# Minibinder swaps against a Bacillales SDR family oxidoreductase

The target was an SDR family NAD(P)-dependent oxidoreductase from Bacillales.

Target sequence: MNLLITGANRGLGLELTAAALARGHRVVAGVRYPEAGHDRLTALAAEYAGQLEVLHLDVTDEASVSRLAEQLGAAGRTLGAIVNNAAVLLARNTQIEELDFADMERTMEVNLYGPMRVVKHFLPLLTEPGAVIANISSEAGSITHAYPGDYPYAISKTALNMFTQQLHVYLRERD

Starting binder sequence: MIEVKRTRSPNGNGVLRFRFETDSEKGIKALTVSVVFLPEEVLPEVADELDDLFLEMFEKANKQ

Every structure and binding effect described here was predicted by computation, not measured.

## Candidate 1: T32E, V36A, V42F

These swaps in the starting binder, the first parent, reduced predicted binding. On the binder's third strand, A36 kept its backbone hydrogen bond to target I133 but lost valine's contact with T164. E32 likewise kept its backbone bond to target S137 while fitting less closely against it. Loop position 42 made no lasting contact either way. The smaller side chain at 36 may have contributed, and the parent stayed.

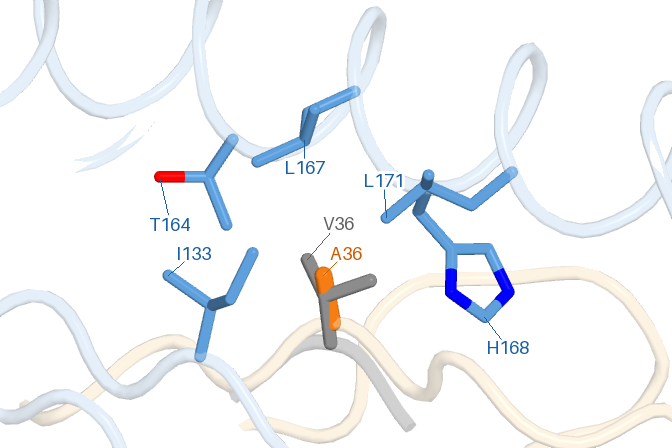
V36A near target I133, T164 and H168, with the old side chain gray, the new one orange and target residues blue. Here and below, any dashes link polar atoms that lie close in one sampled model; a bond that most other predictions lack is treated as absent in the text.

## Candidate 2: V15I, I28V, V33A

This candidate was less likely to bind, by the model, and was dropped. I15, on the second strand, touched target T164, Q165 and H168 just as valine had. Shortening loop residue 28 released target L12, and A33 only grazed target I136, where valine had rested. Lost hydrophobic contact was the likely cost.

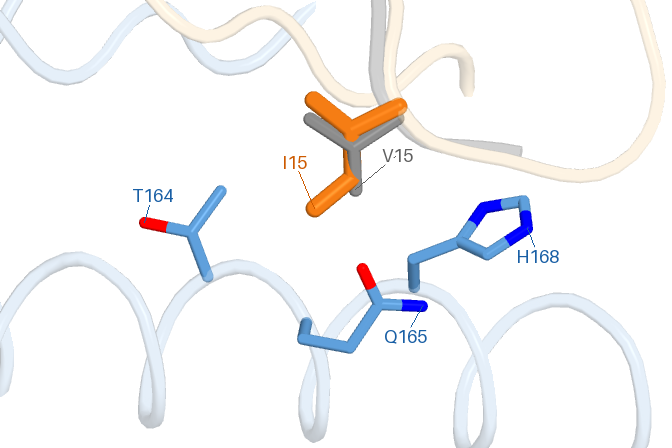
V15I beside target T164, Q165 and H168.

## Candidate 3: V35Y, L38I, L53N

Predicted binding fell sharply, and the parent was kept. No reliable pose emerged, so only the old contacts offered clues. Strand residue V35 had lain against target V132 and A134, L38 among target L126, I133 and L171, and helix residue L53 against target A19 and A20. Added bulk, altered branching or a polar amide could each have disturbed these nonpolar sites.

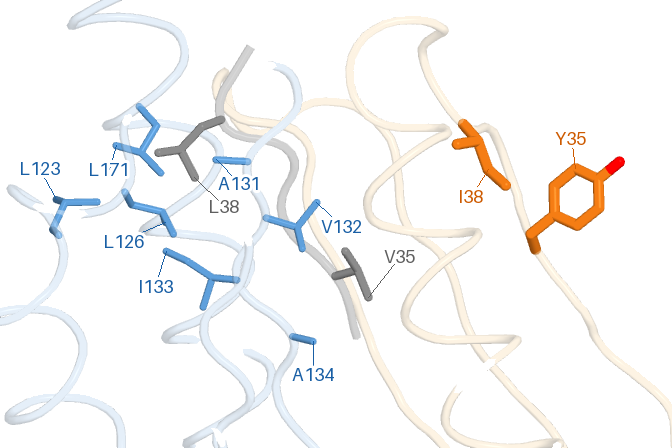
V35Y and L38I laid onto the parent's pose, near target L126, V132, A134 and L171.

## Candidate 4: V15M, V36I

The pair was computed to be favorable and became the parent. I36 retained valine's contacts with target I133, T164 and H168 and also reached L167, plausibly filling more hydrophobic space between the target's strand and helix. M15 had the same partners as valine. Elsewhere, binder Q64 gained a hydrogen bond to target E15, while binder L38 lost some contact.

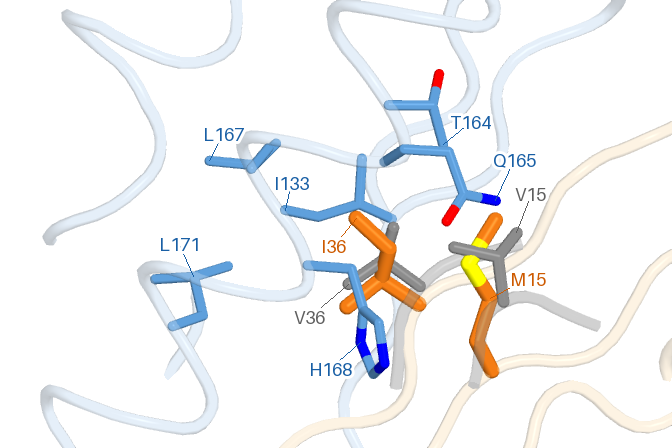
V36I and V15M with target I133, T164, Q165, L167 and H168.

## Candidate 5: M15T, F58Y

Predicted binding was reduced, so neither swap was carried forward. The shorter, polar T15 kept target H168 but lost T164 and Q165, and binder Q64 lost its bond to target E15. Helix position 58 merely brushed target L12 with either ring. The contacts did not single out a cause.

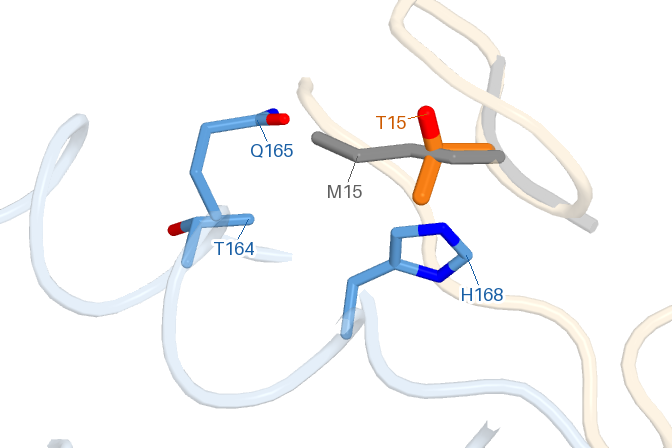
M15T near target T164, Q165 and H168.

## Candidate 6: L53S, E56R

These helix swaps were computed to be strongly unfavorable and were discarded. The complex could not be placed with confidence. L53 had covered target A19, A20, R23 and H25, a surface that small, polar serine would probably leave exposed. R56 replaced a glutamate touching target A19 and may have brought positive charge too near target R23.

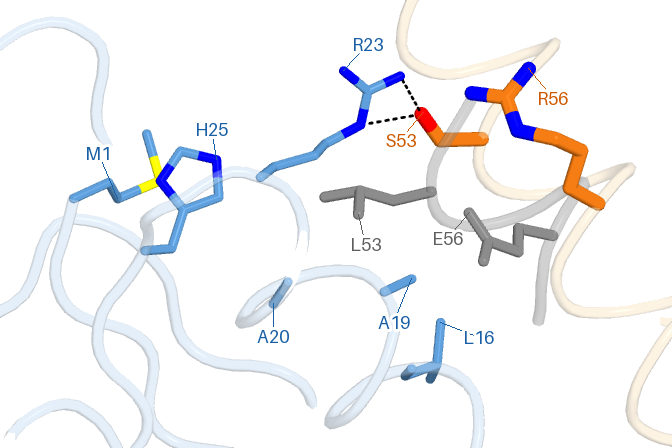
L53S and E56R with target A19, A20, R23 and H25.

## Candidate 7: S34K, I36T

By the model, this candidate was less likely to bind, and the parent stood. K34 preserved the backbone bond to target N135 and added contact with N161. T36 lost isoleucine's contacts with target T164 and L167. As with alanine, a smaller, less hydrophobic residue at 36 seemed a poor fit, although the lysine may have shared the blame.

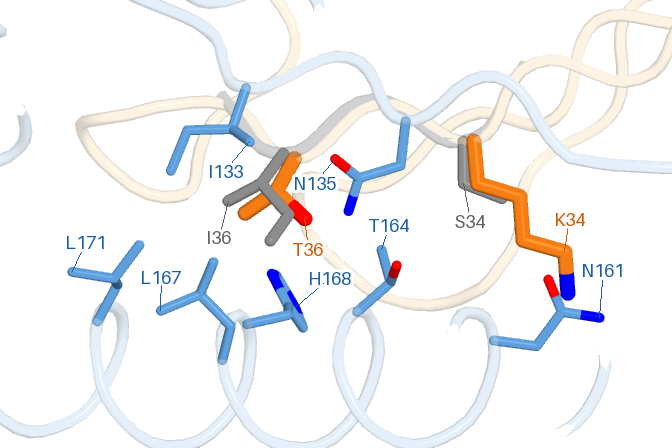
I36T and S34K near target N135, N161, T164 and L167.

## Candidate 8: F37L, L43M, F54V

A large drop in predicted binding ruled this set out. Strand residue L37 still touched target V132, and loop residue M43 still touched target G130, but helix residue V54 scarcely reached phenylalanine's partner, target L16. Binder L38 and L50 lost target L126 and V132, respectively. Removing both aromatic rings may have loosened the wider hydrophobic interface.

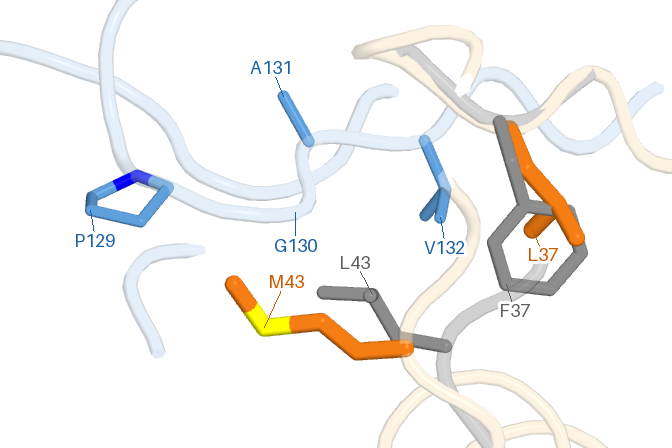
F37L and L43M beside target G130 and V132.

## Candidate 9: M15H, T32I

Predicted binding was essentially unchanged, and the parent remained. H15 hydrogen-bonded to target Q165 and kept H168 but gave up T164. I32 extended threonine's contact from target S137 to S138 and E139. The swaps were either individually neutral or offset each other.

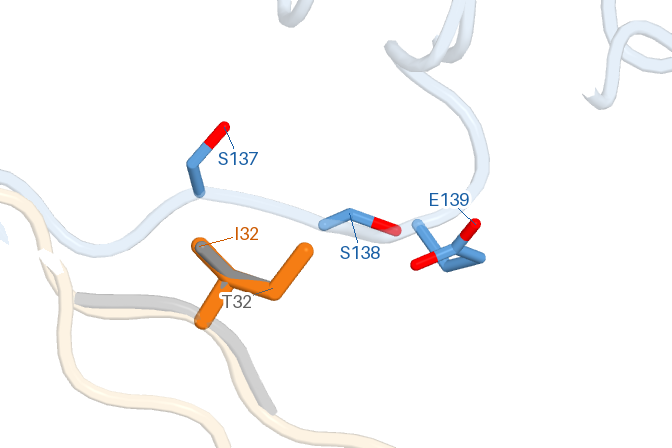
T32I against target S137, S138 and E139.

## Candidate 10: M15V, E40D

This pair was computed to be about neutral and was not adopted. V15 touched only target H168, losing T164 and Q165, while the shorter acid at loop position 40 still met target R172. Methionine's extra contacts therefore seemed dispensable, pointing tentatively to V36I as the useful swap in candidate 4.

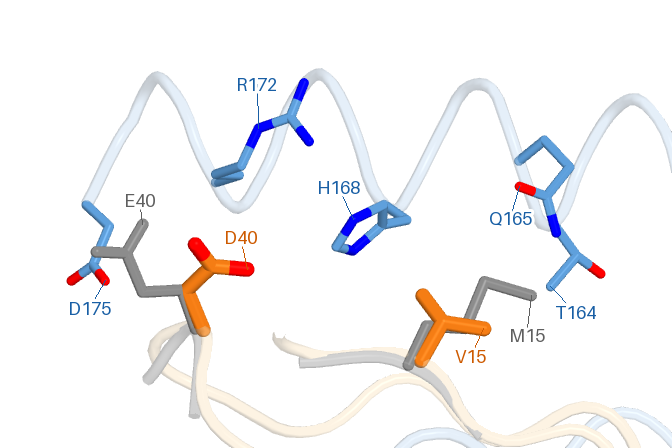
M15V and E40D near target T164, Q165, H168 and R172.

## Candidate 11: E40P, K60R

Predicted binding improved, and both swaps entered the parent. Helix residue R60 kept lysine's contact with target E15 and spread onto A18 and A19. P40 still lay against target R172, so that contact needed no negative charge. Arginine's broader reach or a loop stiffened by proline could have explained the gain.

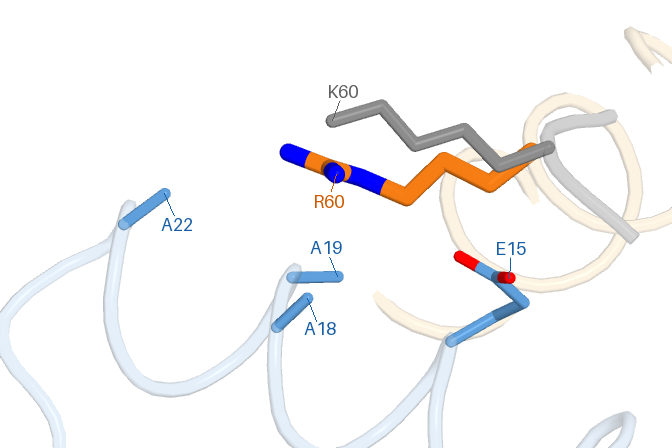
K60R alongside target E15, A18 and A19.

## Candidate 12: T32I, S34N, L55A

The candidate was more likely to bind, by the model, and replaced the parent. N34 kept serine's backbone bond to target N135 and added a hydrogen bond to N161, a good partner for an amide. I32 added contact with target S137 and S138, and binder P40 reached target D175. Helix position 55 had no stable contact before or after. T32I had brought no net gain alongside M15H, so S34N was a plausible but unproven contributor.

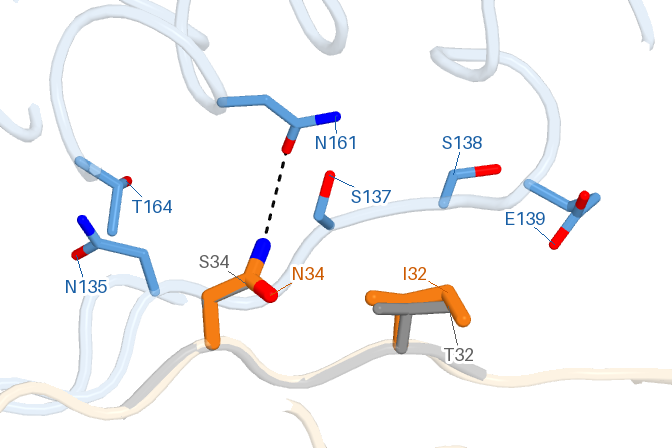
T32I and S34N with target N135, S137, S138 and N161.

## Candidate 13: N13D, G14R

These loop swaps were computed to be unfavorable and were left behind. Both old residues had only skimmed the target. D13 made a backbone hydrogen bond to target H168 and touched R172, and R14 formed a salt bridge with target D175. However, binder P40 lost target R172 and D175, and binder L38 lost target L171, which may have outweighed the gains.

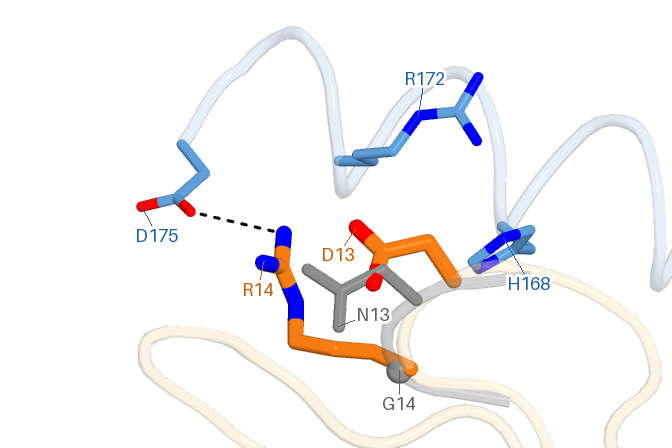
N13D and G14R near target H168, R172 and D175.

## Candidate 14: G14R, E56D

Predicted binding declined, leaving the parent in place. R14 again paired with target D175, and binder P40 again lost target R172 and D175, suggesting competition for that surface. D56 still touched target A19 but lacked the salt bridge that the parent's longer glutamate made with target R23.

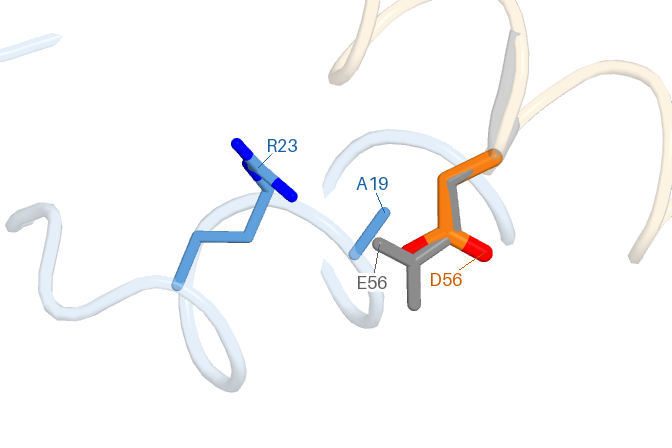
E56D beside target A19 and R23.

## Candidate 15: N13S, R19E

The model found this candidate about as likely to bind as the parent, which was retained. S13 made a backbone hydrogen bond to target H168, which asparagine had only brushed. On the second strand, E19 replaced a salt bridge to target E139 with a like-charge pairing. That bridge apparently mattered little, unless other new contacts compensated.

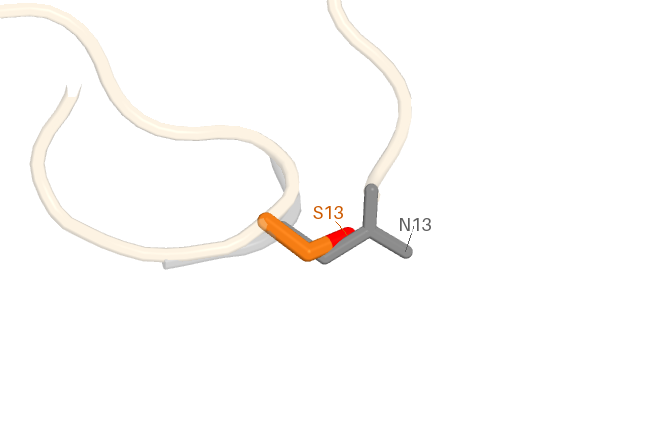
N13S, with no target residue near enough to be drawn.

## Candidate 16: I36G, E49K

Predicted binding was greatly reduced, and the swaps were rejected. G36 kept the backbone bond to target I133 but had no side chain to meet T164, L167 or H168. Helix residue K49 lost glutamate's salt bridge to target R23 and hydrogen bond to H25, and binder D52 also let go of R23. Damage at both sites probably contributed.

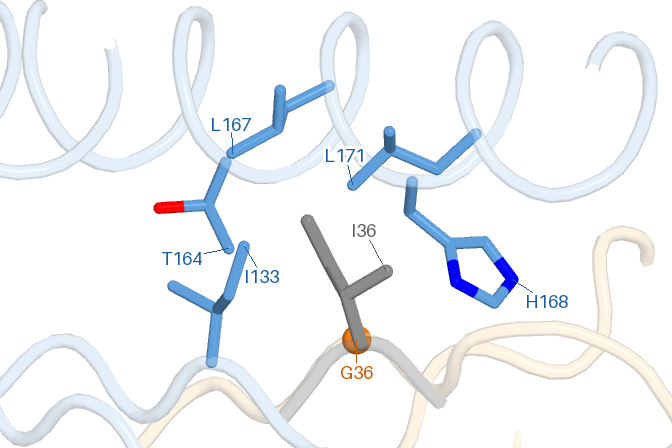
I36G near target I133, T164, L167 and H168.

## The best design and what the predictions favor

Candidate 12 was best overall, with a confidently modelled interface and much better predicted binding than the start. It carried V15M, T32I, S34N, V36I, E40P, L55A and K60R.

Final binder sequence: MIEVKRTRSPNGNGMLRFRFETDSEKGIKALIVNVIFLPPEVLPEVADELDDLFAEMFERANKQ

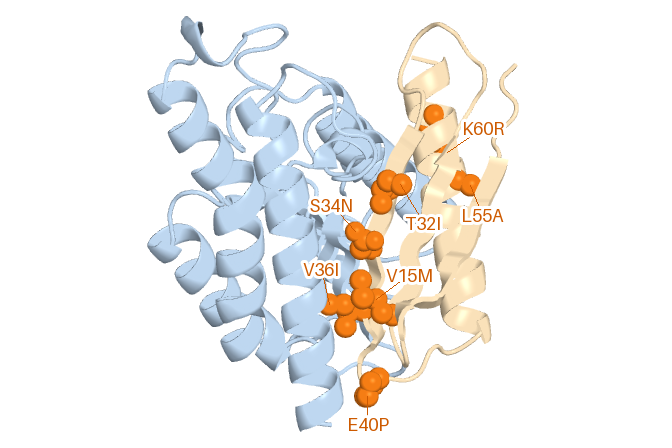
The whole final complex, with the target pale blue, the binder pale orange and side chains that differ from the start as orange spheres.

Because swaps came in groups, each position's preference remained an inference. The predictions favored a binder strand whose residues 32, 34, 36 and 38 paired through the backbone with target S137, N135, I133 and A131. Side chains appeared to matter too: isoleucine at 36 to reach target L167, asparagine at 34 for target N161, and hydrophobic V33, V35, F37 and L38.

On the binder's helix, the predictions favored large hydrophobic residues at 53 and 54 over target L16, A19 and A20, acids at 49, 52 and 56 around target R23, and arginine at 60 near target E15. In the loops, I28 suited target L12 and P40 suited target R172 and D175. Positions 15 and 19 seemed more tolerant.

The changes to avoid, by the model, were small or polar residues at 36 and 53, trimmed hydrophobic side chains at 28, 33 and 54, positive charge near target R23, and arginine at 14, whose salt bridge came with the loss of neighboring contacts.